# Nanobody variants against a DUF3717 protein

The target is a DUF3717 domain-containing protein from Burkholderiaceae.

Target sequence: MPSDTYSISELEIAINYWRERFPSRGDELALCPEASALATLYASMIVHAQQTFSFQEQNGRVRAALDAAYEVLQR

Starting nanobody, numbered sequentially: QVQLQESGGGLVQPGGSLRLSCAASGFTSPPVDMRWYRQAPGEEREFVAFIIVKSGRTNYADSVKGRFTISRDNGKNTLYLQMNSLKPEDTAVYFCVAESYSRPESWGQGTQVTVSS

The two are predicted to dock like this:
């Protein structure tokens, strides 16, 4: 059964996946909604020195963005 | 404008079954995640199950695993919770919850489930 626990590295990979699909333009750094939801979690993890998180405990946007990224990337 | 309307609650004996439905309407962006929560009198809201709309991936609280099944009907935009082997501790108001990238959690009004002998 797939692990419910994700690492901060797995989160970074998913953020980069979404950023590559919707790259920034010019001098403006705009994130797509998927990347934005994941980046918010990432910032919180950095502030609290967290190395892992529980997938099922995240909000629906984070869950959907992670799931879609790793459906392609194969976790 | 988003509306979530639960139905299917009621009184049932221990060991019985119920099927809850939640009709979702008014979303301008499609939901990406749908959930069931429950709240017993005097308790905090408790997660029951979620389903990720795109993949169909599901997860359940440990207290309901093997007894409850969350599902969706894409054609009707309806969320379901099949509840089997019901126990008195399953007595609660059950809430449907939906989320999209453009809209925070939207909650239904809830439907009462009472499991009593």
């Amino acid at each position: 059964m797939p692990s419910d626990t994700y690492s901060i590295s797995e989160l970074e990979i998913a953020i980069n996946y979404w950023r590559e699909r919707f790259p920034s333009r010019g001098d403006e750094l705009a994130l797509c909604p998927e990347a934005s939801a994941l980046a918010t979690l990432y910032a919180s993890m950095i502030v609290h020195a967290q190395q892992t998180f529980s997938f099922q405990e995240q909000n629906g946007r984070v869950r959907a963005a992670l799931d879609a990224a790793y459906e392609v990337l194969q976790r | 404008q988003v509306q979530l309307q639960e139905s299917g609650g009621g009184l049932v004996q221990p060991g019985g079954s119920l099927r809850l439905s939640c009709a979702a309407s008014g979303f301008t962006s499609p939901p990406v995640d749908m959930r069931w929560y429950r709240q017993a009198p005097g308790e905090e809201r408790e997660f029951v199950a979620f389903i990720i709309v795109k993949s169909g991936r599901t997860n359940y609280a440990d207290s309901v695993k093997g007894r409850f099944t969350i599902s969706r009907d894409n054609g009707k935009n309806t969320l379901y919770l099949q509840m089997n082997s019901l126990k008195p501790e399953d007595t609660a108001v059950y809430f449907c919850v939906a989320e999209s990238y453009s809209r925070p959690e939207s909650w239904g009004q809830g439907t009462q489930v009472t499991v009593s002998s």

All structures and binding outcomes here are computed, and none is measured.

## S100->M and Y101->R

Problem: In the binder's CDR3 loop, S100 grazes target R61, while Y101 touches target P33, E34 and R61 and hydrogen-bonds to the A65 backbone. What does replacing both do?

Solution: Predicted affinity falls sharply, and the starting design remains the baseline. No reliable binding arrangement emerges. Trading a ring for a positive charge near target R61 may hurt, though methionine could too.

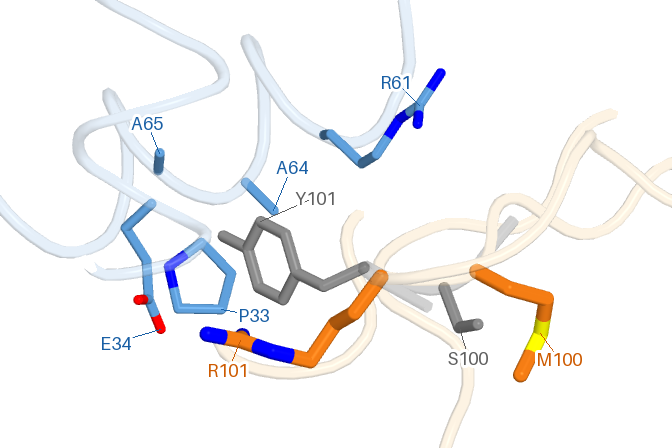
Y101->R and S100->M (old side chains gray, new orange) overlaid on the baseline pose, with target P33, E34, R61 and A65 in blue. These views use one predicted model apiece and draw its polar contacts as dashes; the text counts only contacts that most of the models share.

## S55->T

Problem: Binder S55, in CDR2, hydrogen-bonds to target D67. Does an added methyl group matter?

Solution: Predicted affinity hardly moves, so S55 stays. Threonine keeps the bond and adds packing against target D67 and E71, to no evident benefit.

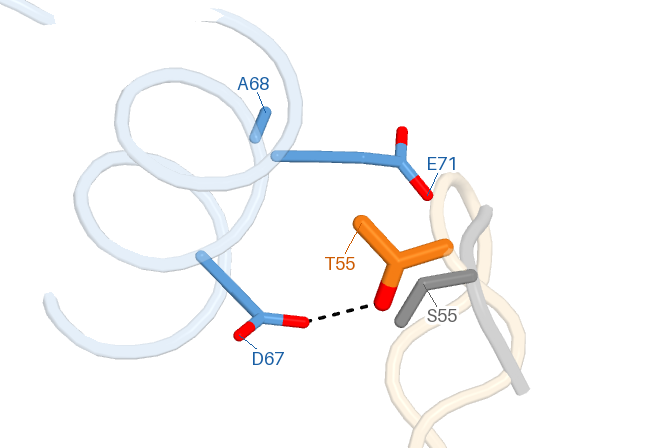
S55->T with target D67, A68 and E71.

## F50->Q

Problem: Binder F50, in CDR2, rests against target F55, Q56 and R63. How does glutamine compare?

Solution: The variant is rejected after a steep fall in predicted affinity. Its placement is uncertain, but a flexible amide probably cannot cover the surface that the ring does.

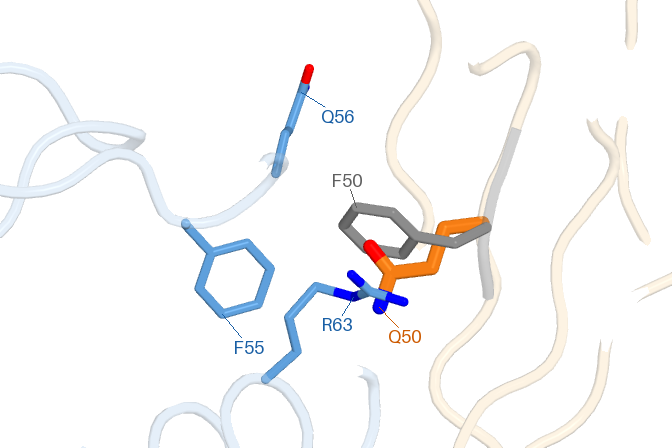
F50->Q with target F55, Q56 and R63.

## V32->I and R103->N

Problem: Binder V32, in CDR1, touches target A64, while R103, in CDR3, has no lasting contact. What follows from replacing them?

Solution: Predicted affinity falls, and neither replacement is kept. The model cannot place the variant reliably. Isoleucine may crowd target A64, although its effect is not isolated.

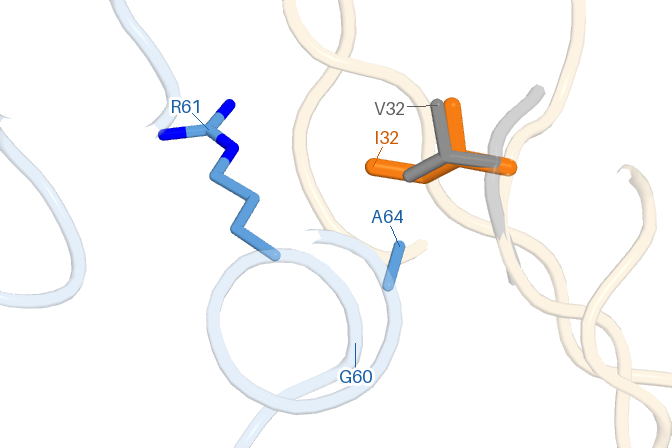
V32->I with target G60, R61 and A64.

## V32->L

Problem: How does leucine alone fare where binder V32 meets target A64?

Solution: It brings a large fall in predicted affinity, so valine stays. No dependable complex emerges. With the isoleucine result, this suggests little spare room here.

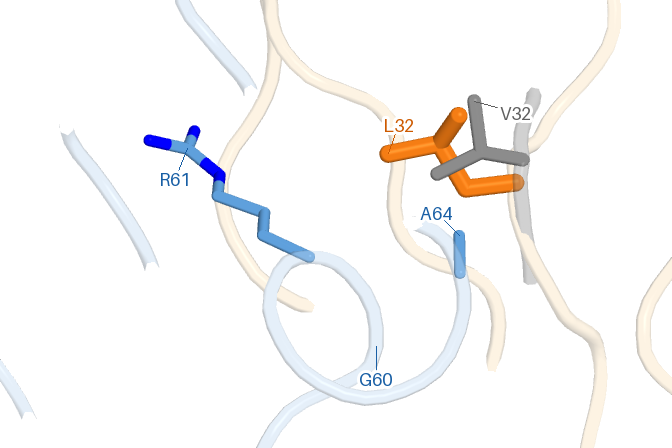
V32->L with target G60, R61 and A64.

## S55->A, E99->K and S100->G

Problem: Binder S55 bonds to target D67, and S100 brushes target R61. Binder E99, in CDR3, lies against target G60 and R61, hydrogen-bonding to the G60 backbone and forming a salt bridge with R61. What do these replacements do?

Solution: Predicted affinity falls steeply, and the baseline stands. The binder's position is unresolved. Lysine may repel target R61, and alanine lacks a hydroxyl for D67, but the causes cannot be separated.

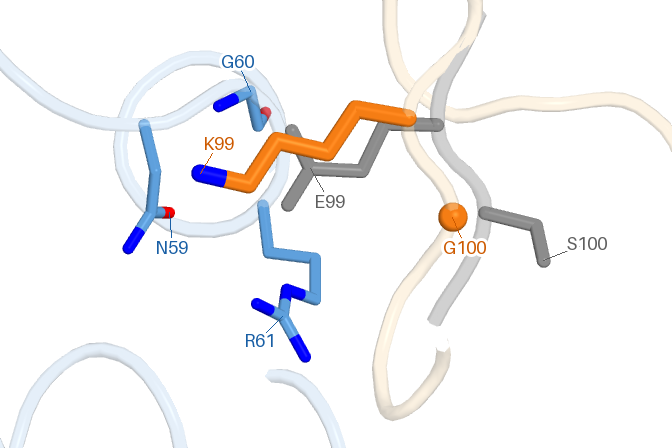
E99->K and S100->G overlaid on the baseline pose, with target N59, G60 and R61.

## S55->T, E99->D and P104->G

Problem: Binder S55 bonds to target D67, E99 engages target G60 and R61, and P104, in CDR3, has no stable contact. How does this combination fare?

Solution: Predicted affinity rises, and all three enter the baseline. T55 keeps its bond and adds packing, D99 preserves the glutamate's interactions, and G104 skims target R61. Binder Y101 shifts its backbone hydrogen bond from target A65 to R61. Since S55->T alone was neutral, the CDR3 replacements may help by resettling the loop.

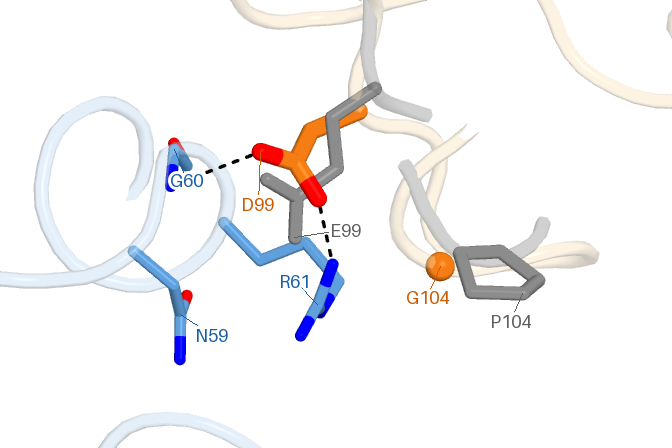
E99->D and P104->G with target N59, G60 and R61.

## D33->N, R57->K and S100->D

Problem: Binder D33, in CDR1, touches target G60 and pairs with R63. Binder R57, in CDR2, touches target F55 and pairs with D67, while binder S100 grazes target R61. What happens when all three change?

Solution: A large fall in predicted affinity leaves the baseline unchanged. No trustworthy structure shows why. Asparagine gives up a charge and lysine lacks arginine's flat tip, so both salt bridges may suffer.

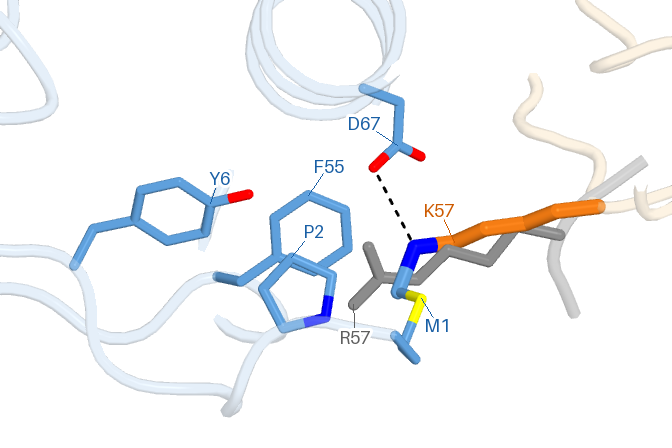
R57->K with target F55 and D67.

## N59->F and G104->E

Problem: Binder N59, in CDR2, hydrogen-bonds to target Q56, and binder G104 skims target R61. What do larger side chains do?

Solution: Predicted affinity falls heavily, so both are discarded. The complex is poorly defined. Phenylalanine cannot make asparagine's bond, and glutamate might restrict the loop.

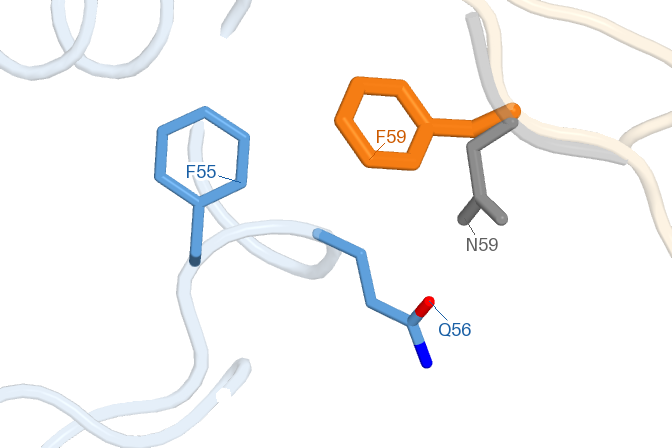
N59->F overlaid on the baseline pose, with target F55 and Q56.

## F50->T, T55->S and Y101->P

Problem: Binder F50 contacts target F55, Q56 and R63, while binder T55 bonds to target D67. Binder Y101 meets target P33, E34 and R61. How does this trio fare?

Solution: The baseline stays, as predicted affinity falls sharply. No convincing binding mode appears. Losing two aromatic rings is a likelier cause than serine, which was comparable to threonine earlier.

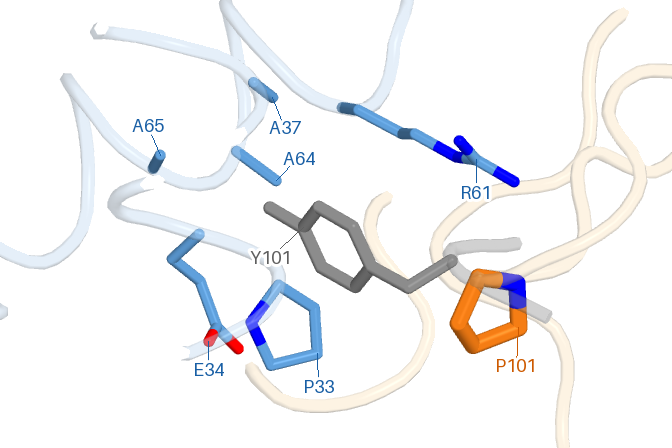
Y101->P with target P33, E34, R61 and A65.

## F50->K and T55->V

Problem: Binder F50 lies against target F55, Q56 and R63, and binder T55 bonds to target D67. What do lysine and valine do?

Solution: Predicted affinity falls a long way, and neither is adopted. Contacts cannot be assigned reliably, but lysine may repel target R63, and valine has no hydroxyl to offer.

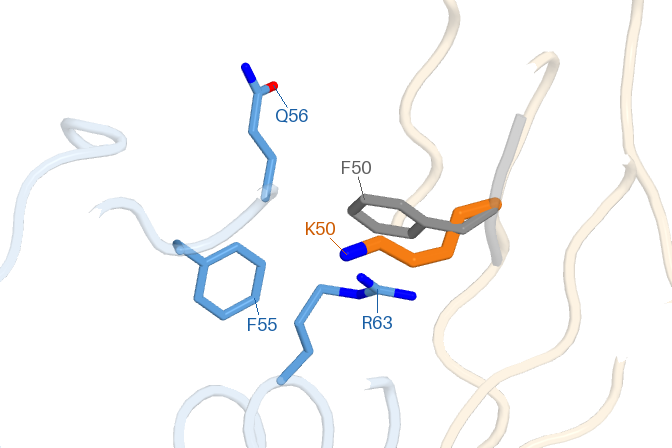
F50->K overlaid on the baseline pose, with target F55, Q56 and R63.

## M34->W and R103->N

Problem: Neither binder M34, in CDR1, nor R103 touches the target consistently. Does replacing them matter?

Solution: Predicted affinity rises, and both join the baseline. Neither new residue makes lasting contact, though binder T55 now reaches target E71. The contacts do not explain the gain, which may come from indirect effects on loop shape.

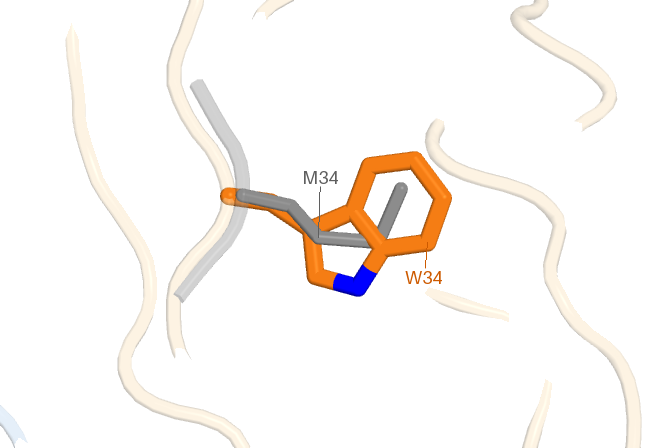
M34->W, with no target residue close enough to draw.

## K54->Q

Problem: Binder K54, in CDR2, leans on target A68. What does a neutral amide do here?

Solution: Predicted affinity is essentially unchanged, and K54 stays. Glutamine only brushes target A68 and E71, suggesting that the charge is dispensable.

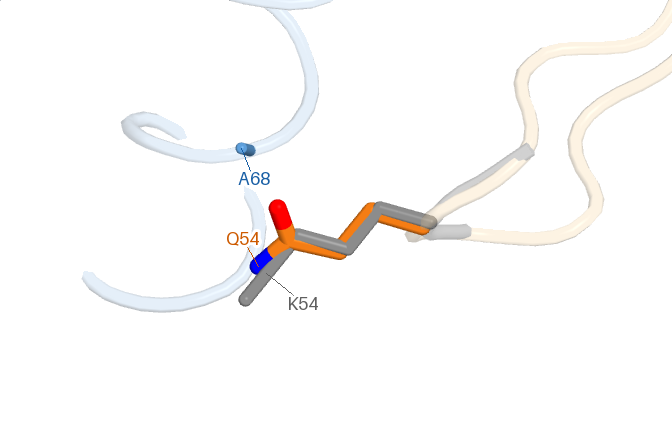
K54->Q with target A68.

## F50->D, I52->E and T55->Y

Problem: Binder F50 touches target F55, Q56 and R63. Binder I52, in CDR2, nestles among target F55, R63, A64 and D67, while binder T55 bonds to D67 and touches E71. What is the combined effect?

Solution: Predicted affinity falls sharply, and the baseline is retained. D50 gains a salt bridge to target R63, and binder R35 bonds to target Q56. However, E52 puts negative charge beside target D67, and Y55 touches target A68 and E71 without bonding to D67. Repulsion, lost bonds and lost nonpolar packing probably outweigh the gains.

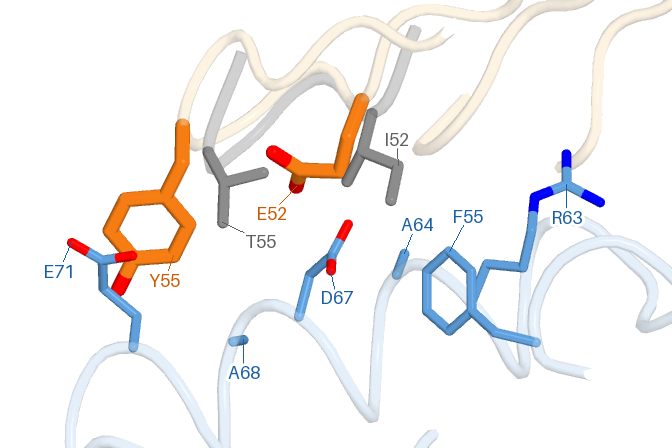
I52->E and T55->Y with target F55, R63, A64, D67, A68 and E71.

## T55->V and G104->P

Problem: Binder T55 bonds to target D67 and touches E71, while binder G104 skims target R61. How do valine and proline compare?

Solution: Both are dropped, because predicted affinity falls steeply. V55 keeps the packing but loses the hydrogen bond, P104 still grazes target R61, and binder K54 leaves target A68. The missing hydroxyl is a plausible cause, though a stiffer CDR3 may contribute.

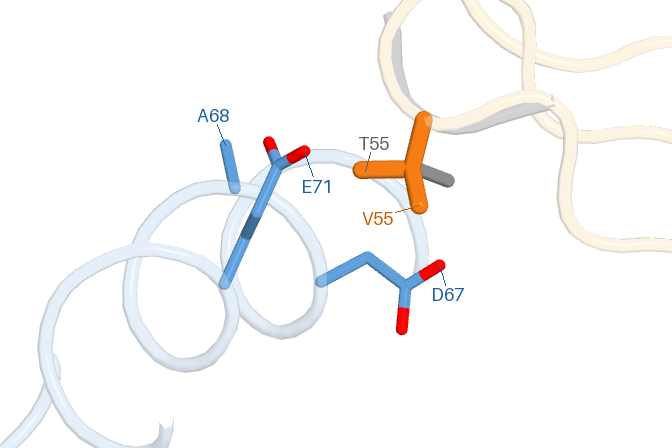
T55->V with target D67, A68 and E71.

## F50->V

Problem: Binder F50 covers target F55, Q56 and R63. What does a smaller nonpolar residue do?

Solution: The fall in predicted affinity is large, so F50 stays. Valine only grazes target Q56 and R63. Binder R57 loses touch with target F55, and binder N59 loses its bond to target Q56. The ring seems to support its neighbors as well as cover the target.

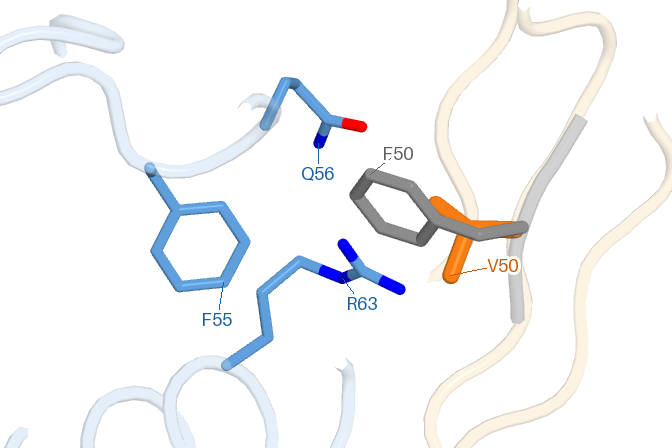
F50->V with target F55, Q56 and R63.

## D33->E

Problem: Binder D33 touches target G60 and forms a salt bridge with R63. What does a longer acid do?

Solution: Predicted affinity rises, and E33 enters the baseline. Both interactions persist, and binder V32 now also touches target R61. The extra reach may let CDR1 sit more comfortably.

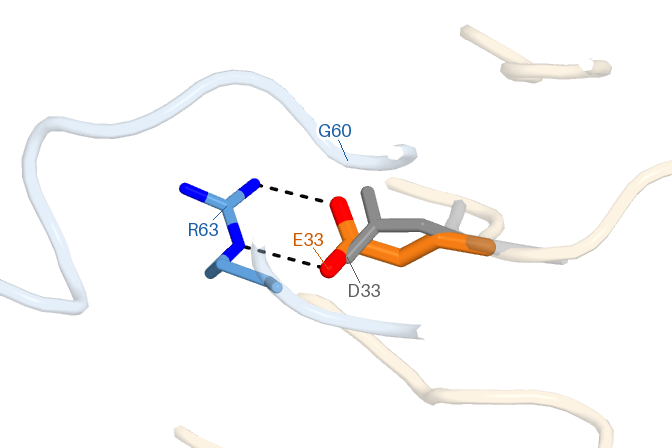
D33->E with target G60 and R63.

## What this target wants

The best design carries D33->E, M34->W, S55->T, E99->D, R103->N and P104->G. Its predicted affinity is far above the starting design's, and its interface is modelled with confidence.

Final sequence: QVQLQESGGGLVQPGGSLRLSCAASGFTSPPVEWRWYRQAPGEEREFVAFIIVKTGRTNYADSVKGRFTISRDNGKNTLYLQMNSLKPEDTAVYFCVADSYSNGESWGQGTQVTVSS

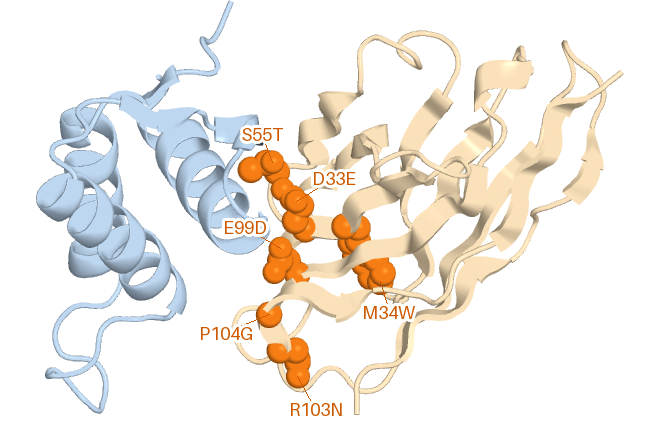
The final complex, with the target pale blue, the binder pale orange and changed side chains as orange spheres.

The predictions favor a binder that matches the charges along the target's helix from G60 to E71. Binder E33 and D99 supply acids for target R63 and R61. Binder R57 pairs with target D67, which also takes a hydrogen bond from a small hydroxyl residue at binder position 55.

Packing comes from compact binder V32 against target A64, nonpolar I52 between target F55 and A64, aromatic F50 against target R63, and aromatic Y101 against target P33, E34 and R61. Binder position 54 tolerates glutamine, while W34, N103 and G104 are supported only in combinations.

The predictions argue against enlarging binder V32 or removing the F50 ring. Less certainly, since these replacements came in groups, they disfavor losing the Y101 ring or the hydroxyl at binder position 55, placing positive charge beside target R61 or R63, and placing an acid beside target D67.